Side-chain replacements in a minibinder against a DUF3775 protein

The target was the DUF3775 domain-containing protein from Flavonifractor plautii.

Target sequence: MIDTAIVRRVIELARFRENAYRTYMNTHFPNDPTIDLGADHHLDSKEFQQYDKYDRELIHYLLELNYENVLDLEALMFLGRGDDSSFSAARDYLAETYPSSEGKGIAVDYLSSKGPLADYLESGLELL

Starting binder sequence: MKSKKVTPEEALEILIENGVDTENIEEELEDAKKNSEFDEESFLYQQVPILRRYFIKFLKEQKEQEKEQQ

A model of the two together, with the target as the first chain:
Amino acid sequence: MIDTAIVRRVIELARFRENAYRTYMNTHFPNDPTIDLGADHHLDSKEFQQYDKYDRELIHYLLELNYENVLDLEALMFLGRGDDSSFSAARDYLAETYPSSEGKGIAVDYLSSKGPLADYLESGLELL
Amino acid sequence: MKSKKVTPEEALEILIENGVDTENIEEELEDAKKNSEFDEESFLYQQVPILRRYFIKFLKEQKEQEKEQQ
Repeated sequence: MIDTAIVRRVIELARFRENAYRTYMNTHFPNDPTIDLGADHHLDSKEFQQYDKYDRELIHYLLELNYENVLDLEALMFLGRGDDSSFSAARDYLAETYPSSEGKGIAVDYLSSKGPLADYLESGLELL
Repeated sequence: MKSKKVTPEEALEILIENGVDTENIEEELEDAKKNSEFDEESFLYQQVPILRRYFIKFLKEQKEQEKEQQ
């Protein structure tokens, strides 16, 4: 059984990060359909620092969870994203394929790489 | 270095050439394309923020490498 309190905390942190990134983009790249390769990336801006702060908070929270909770989150994301139709099928696949907790860092990197993580997890909760 | 602005397609090419999170990028772009239901304007709108985020990550890694080599 997945721990809903953990899921909702991850959703909260991911939503803070998402909102901070949206503020950063709207502040520095309003209606800009291009990507800047040069030196001016506004990485010292307060908006980017806020995004980076929440990104680090999310990653730190995930790294402190036990491995079983991380796999639960990943399975819930697969359900909410539509990759799987069943939480138990996704969860069994992950446990069988990645049985060692040595893979936690990779799983956390994968989870935290997803911009829409909050949406995926909320959708997953609704489908349980 | 001077600022150079590129299209999302050009930025993606650079990320792929440098091996930056290619599987995650492709996954996220495919999900965005699916959610746009093949509306190219909607997909383009989603594509830019996705690729900018990955490119920023790449640039931070480049800055860290330059620092270590000094």

All structures and outcomes described here are computational predictions, and none has been tested experimentally.

1. The variant with arginine in place of the binder's Lys4 probably bound as strongly as the starting design, by prediction. Both residues, in the binder's N-terminal loop, rested against the target's Leu37 and shared a backbone hydrogen bond with it. Arginine kept the positive charge, and its backbone added a bond to the target's Asp36 without evident benefit. The starting design remained the current lead.

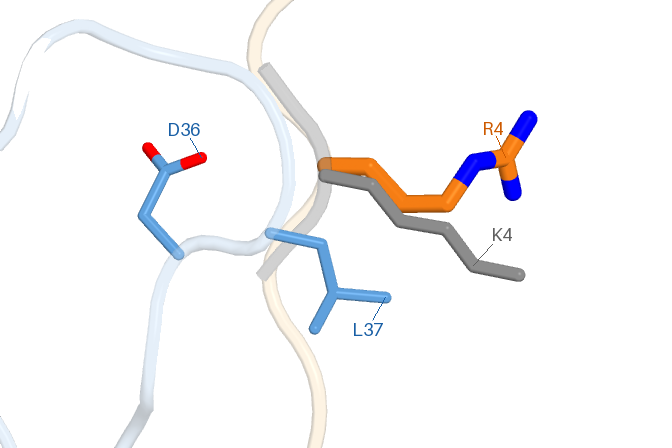
Arginine in place of Lys4 near the target's Asp36 and Leu37, with the old side chain in gray, the new one in orange and target residues in blue. The close-ups each come from a single predicted structure, whose polar contacts are dashed; the text follows the consensus of the predictions, so the two can differ.

2. Introducing serine in place of Arg53, in the binder's third helix, gave a large decline in predicted binding. Arginine had lain against the target's Tyr21, bonded to it through its own backbone, and reached the backbone of the target's Ser113 with a hydrogen bond. The variant could not be placed reliably on the target, perhaps because serine was too short to span these sites. Arg53 was retained.

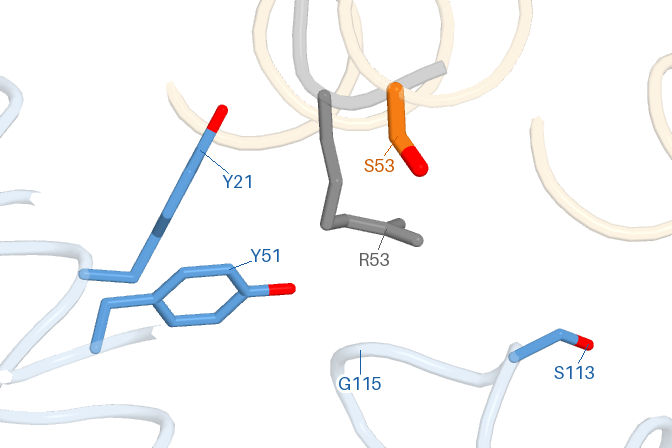
Serine in place of Arg53, with the target's Tyr21, Tyr51, Ser113 and Gly115.

3. The variant with serine in place of Glu28, in the binder's second helix, was predicted to bind the target far worse. Glutamate had hydrogen-bonded to the target's backbone at Gly115 and leaned on the adjacent Pro116. No dependable binding arrangement emerged with serine, which suggested that a small hydroxyl could not stand in for the longer, charged side chain. The replacement was dropped.

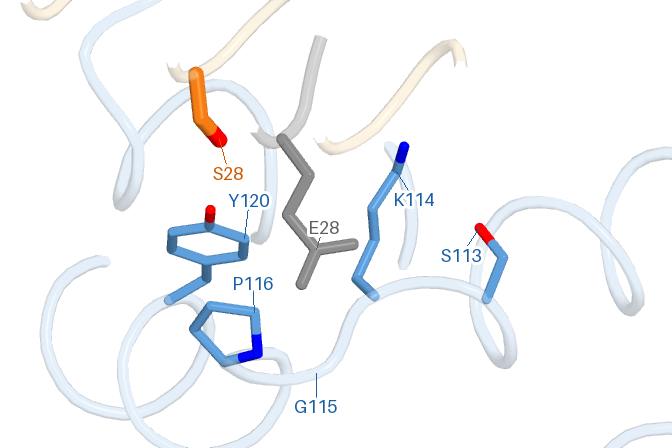
Serine in place of Glu28, overlaid on the earlier design's pose near the target's Lys114, Gly115 and Pro116.

4. For alanine in place of Pro8, in the binder's first helix, the predicted change in binding was negligible. Proline had only grazed the target's Pro33 and Ile35, and alanine still grazed Ile35, so there was apparently little to lose. The binder's Arg53 also gave up its bond to the target's Ser113 backbone at no clear cost. The current lead was unchanged.

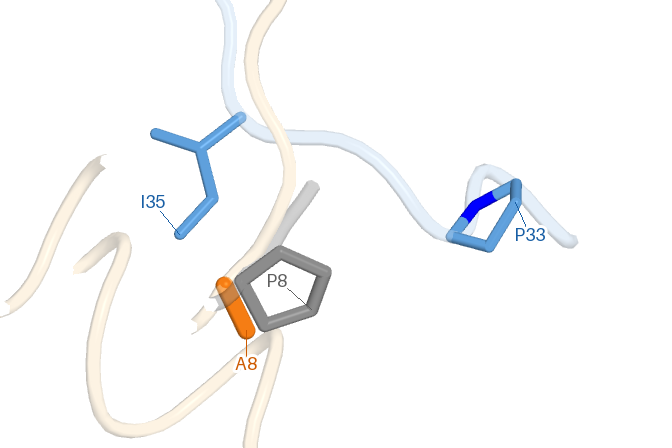
Alanine in place of Pro8, with the target's Pro33 and Ile35.

5. The variant with isoleucine in place of the binder's Glu28 was expected to bind much less strongly. Like serine, it left the binder's position on the target uncertain. Isoleucine offered nonpolar bulk for the target's Pro116, but its side chain could not hydrogen-bond to the neighboring Gly115. Together, the two replacements implied a need for both reach and a hydrogen-bond acceptor, and glutamate stayed.

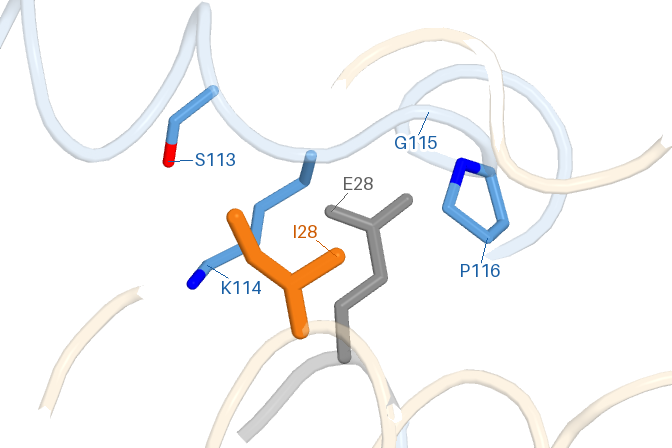
Isoleucine in place of Glu28, with the target's Ser113, Lys114, Gly115 and Pro116.

6. Introducing arginine in place of Lys63, in the binder's third helix, brought an improvement in predicted binding. Lysine had scarcely reached the target's Leu43, whereas arginine settled against it and formed a salt bridge with the target's Asp44. Since both residues are positive, the gain probably came from the reach and shape of the flat guanidinium group, which pairs well with a carboxylate. This variant became the current lead.

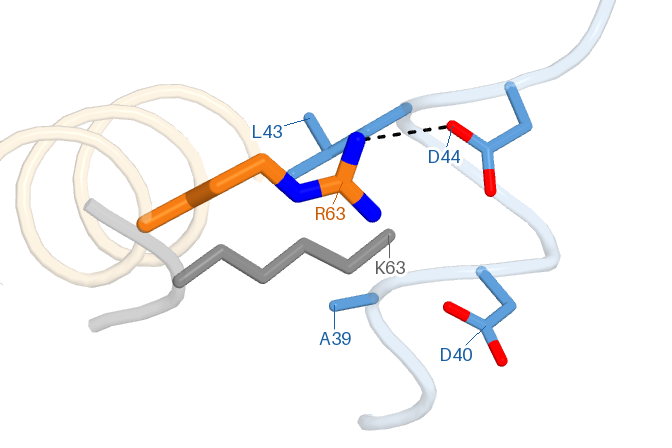
Arginine in place of Lys63, with the target's Ala39, Asp40, Leu43 and Asp44.

7. The variant with tyrosine in place of Phe55, also in the binder's third helix, bound worse in the prediction. Both rings contacted the target's Ile35 and Leu37, and tyrosine added a hydrogen bond to the Leu37 backbone. Among other shifts, the binder's Leu59 lost contact with the target's Ala39. The new bond may not have repaid the cost of fitting a hydroxyl into a nonpolar site. Phe55 was kept.

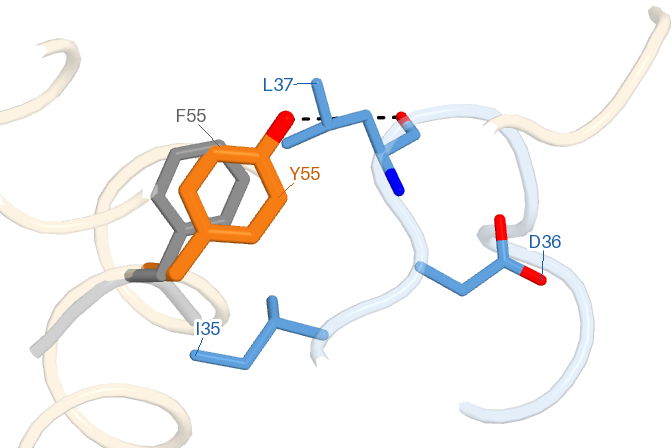
Tyrosine in place of Phe55, with the target's Ile35, Asp36 and Leu37.

8. For alanine in place of the binder's Pro8, now alongside Arg63, the computed change in binding was again negligible. As before, faint contact with the target's Pro33 and Ile35 narrowed to Ile35 alone. The binder's Arg52 gained contact with that isoleucine to no apparent advantage, and the current lead kept its proline.

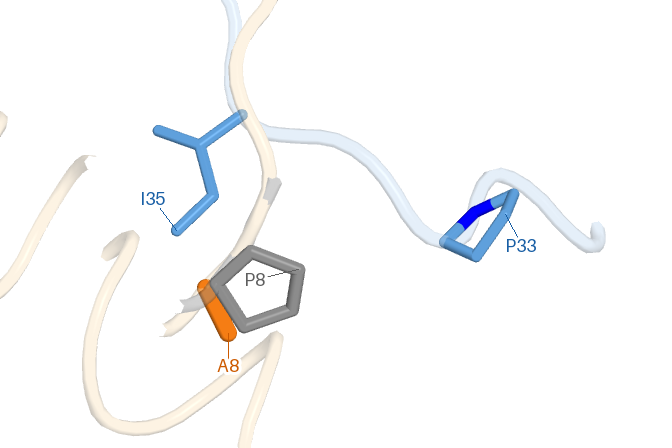
Alanine in place of Pro8 in the Arg63 binder, with the target's Pro33 and Ile35.

9. The variant with leucine in place of the binder's Pro8 was predicted to bind less strongly. Leucine turned the glancing contacts with the target's Pro33 and Ile35 into close packing. However, the binder's Lys5 lost its salt bridge to the target's Asp32, and the binder's Pro49 and Leu59 parted from the target's Met25 and Ala39, respectively. As alanine had been tolerated, added bulk was a likelier cause than loss of proline. Leucine was not carried forward.

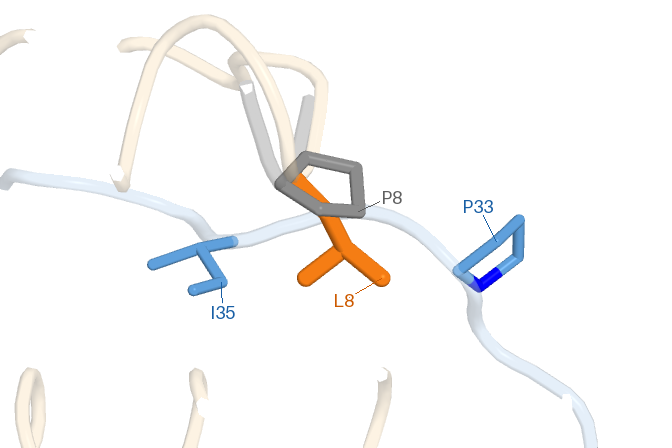
Leucine in place of Pro8, with the target's Pro33 and Ile35.

10. Introducing glutamate in place of Val6, in the binder's N-terminal loop, led to a decline in modelled binding. Valine had contacted the target's Ile35 and Leu37. Glutamate kept the backbone hydrogen bond to Ile35 but packed against Leu37 alone, and the binder's Lys4 no longer rested on that leucine. A charged group probably suited this hydrophobic pair poorly, and valine remained.

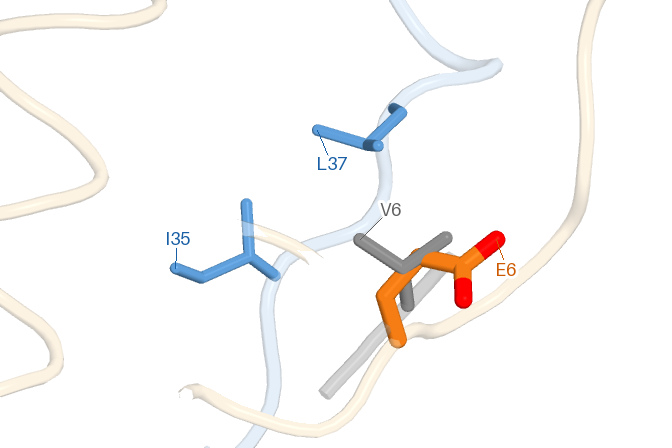
Glutamate in place of Val6, with the target's Ile35 and Leu37.

11. The variant with tyrosine in place of Pro49, in the binder's third helix, was predicted to bind the target better. Tyrosine preserved the backbone bond to the target's Tyr21 and the contact with its Met25, while also lying against Tyr21 and Arg22 on that target helix. Broader coverage plausibly helped, as might removing proline from a helix. Although the binder's Asn24 and Glu27 lost contact with the target's Tyr110, this variant became the current lead.

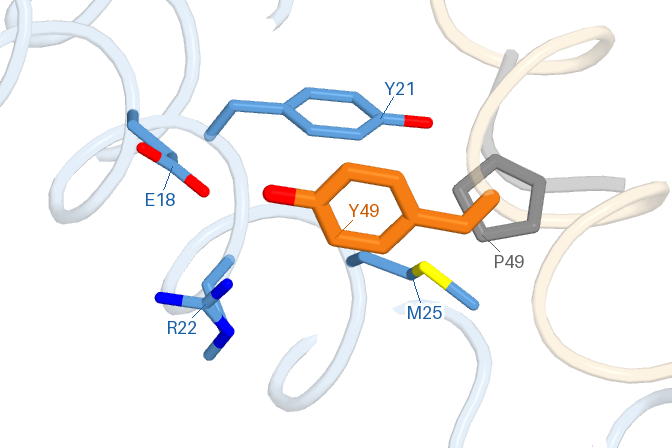
Tyrosine in place of Pro49, with the target's Glu18, Tyr21, Arg22 and Met25.

12. For leucine in place of the binder's Phe55, the predicted change in binding was a decrease. Phenylalanine had covered the target's Ile35 and Leu37, but leucine reached only Leu37, and new contact between the binder's Leu51 and the target's Ile35 did not compensate. Taken with the tyrosine result, this suggested that the site preferred a large, wholly nonpolar ring. Phe55 stayed.

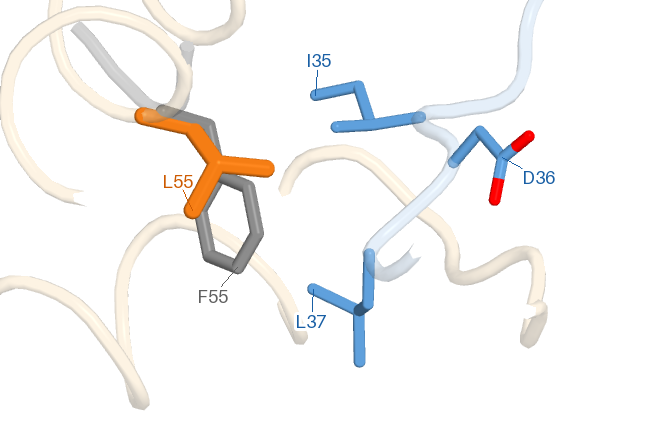
Leucine in place of Phe55, with the target's Ile35, Asp36 and Leu37.

13. The variant with serine in place of Asp31, in the binder's second helix, was expected to bind about as strongly as the current lead. Aspartate had hydrogen-bonded to the target's Tyr120, while serine made no lasting contact. The binder's Glu27 picked up a bond to that tyrosine, possibly offsetting the loss. The replacement was not adopted.

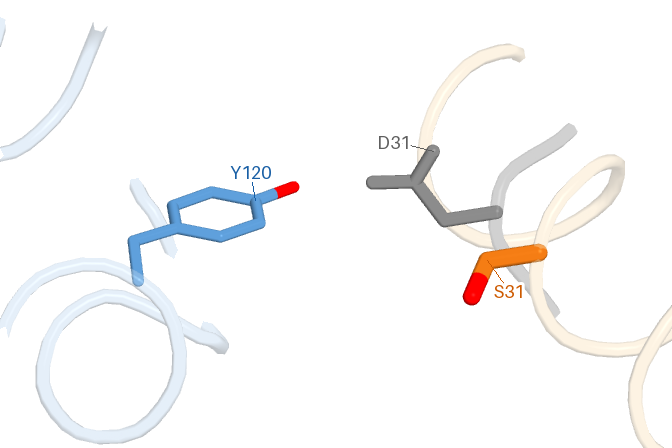
Serine in place of Asp31, with the target's Tyr120.

14. Introducing glutamine in place of the binder's Arg63 produced a steep decline in predicted binding. In the current lead, arginine had engaged the target through a hydrogen bond to the Asp40 backbone, packing against Leu43 and a salt bridge with Asp44. The shorter, neutral glutamine merely brushed Leu43. With lysine also ranking below arginine, both charge and geometry appeared to matter, and Arg63 was retained.

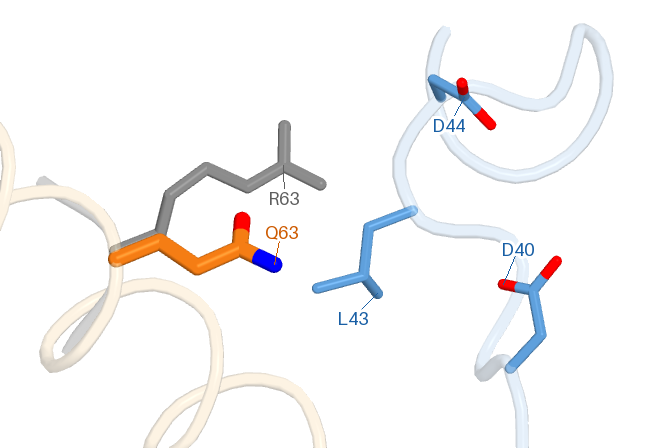
Glutamine in place of Arg63, with the target's Asp40, Leu43 and Asp44.

15. The variant with valine in place of Leu51, in the binder's third helix, bound the target better in the prediction. Leucine had only skimmed the target's Ile35, while the smaller valine fitted against it. The binder's Val6 and Val48 lost contact with that isoleucine, and its Glu27 regained the bond to the target's Tyr110. Valine's compact shape may have improved the fit, though these mixed changes did not establish a cause. This variant became the current lead.

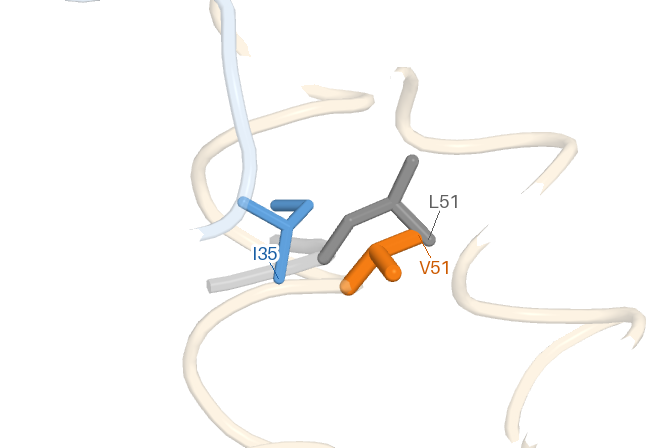
Valine in place of Leu51, with the target's Ile35.

16. For phenylalanine in place of the binder's Met1, the computed change in binding was essentially nil. Methionine had made marginal contact with the target's Gly38 and Asp40, whereas the ring rested on the target's Leu37. Extra packing at a presumably mobile chain end seemed to add little, and methionine was kept.

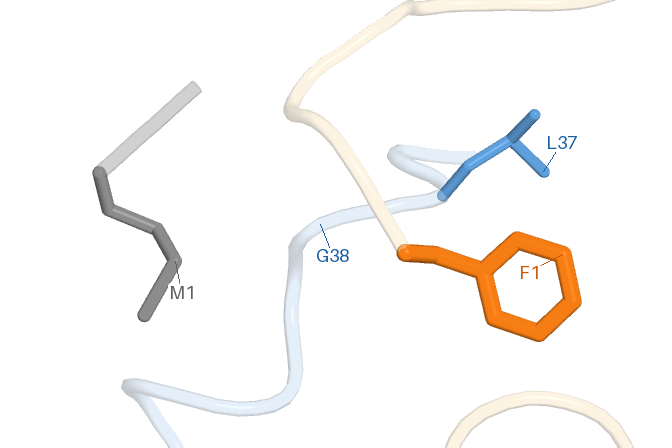
Phenylalanine in place of Met1, with the old binder overlaid on the new pose near the target's Leu37 and Gly38.

The best design was variant 15, which combined tyrosine in place of Pro49, valine in place of Leu51 and arginine in place of Lys63. It was predicted to bind far better than the starting design, and its interface was modelled with confidence.

Final binder sequence: MKSKKVTPEEALEILIENGVDTENIEEELEDAKKNSEFDEESFLYQQVYIVRRYFIKFLKEQREQEKEQQ

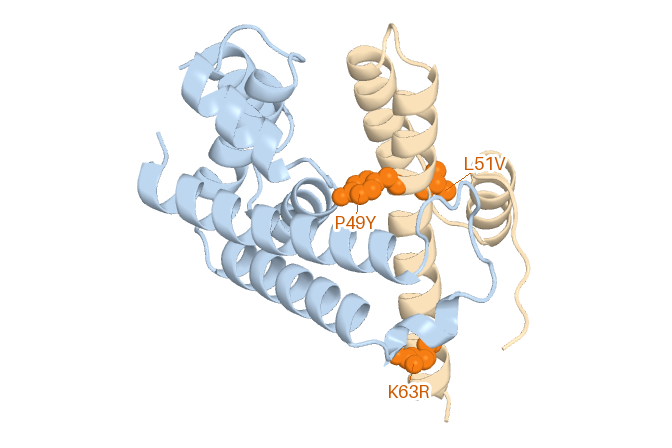
The whole final complex, with the target in pale blue, the binder in pale orange and side chains that differ from the start as orange spheres.

Overall, the predictions favored a binder that met the target's Ile35 and Leu37 with well-fitted nonpolar side chains: phenylalanine at binder position 55 and valine at 6 and 51, supported by backbone hydrogen bonds from positions 4 and 6. They favored tyrosine at 49 and a long arginine at 53 around the target's Tyr21, glutamate at 28 for its Gly115 backbone, and arginine at 63 for its Leu43 and Asp44. Binder positions 1, 4 and 31 tolerated the replacements tried. The predictions argued against shortening Arg53, trading Glu28 for a small or nonpolar residue, neutralizing Arg63, placing a negative charge at 6 or bulk at 8, and making Phe55 either smaller or more polar.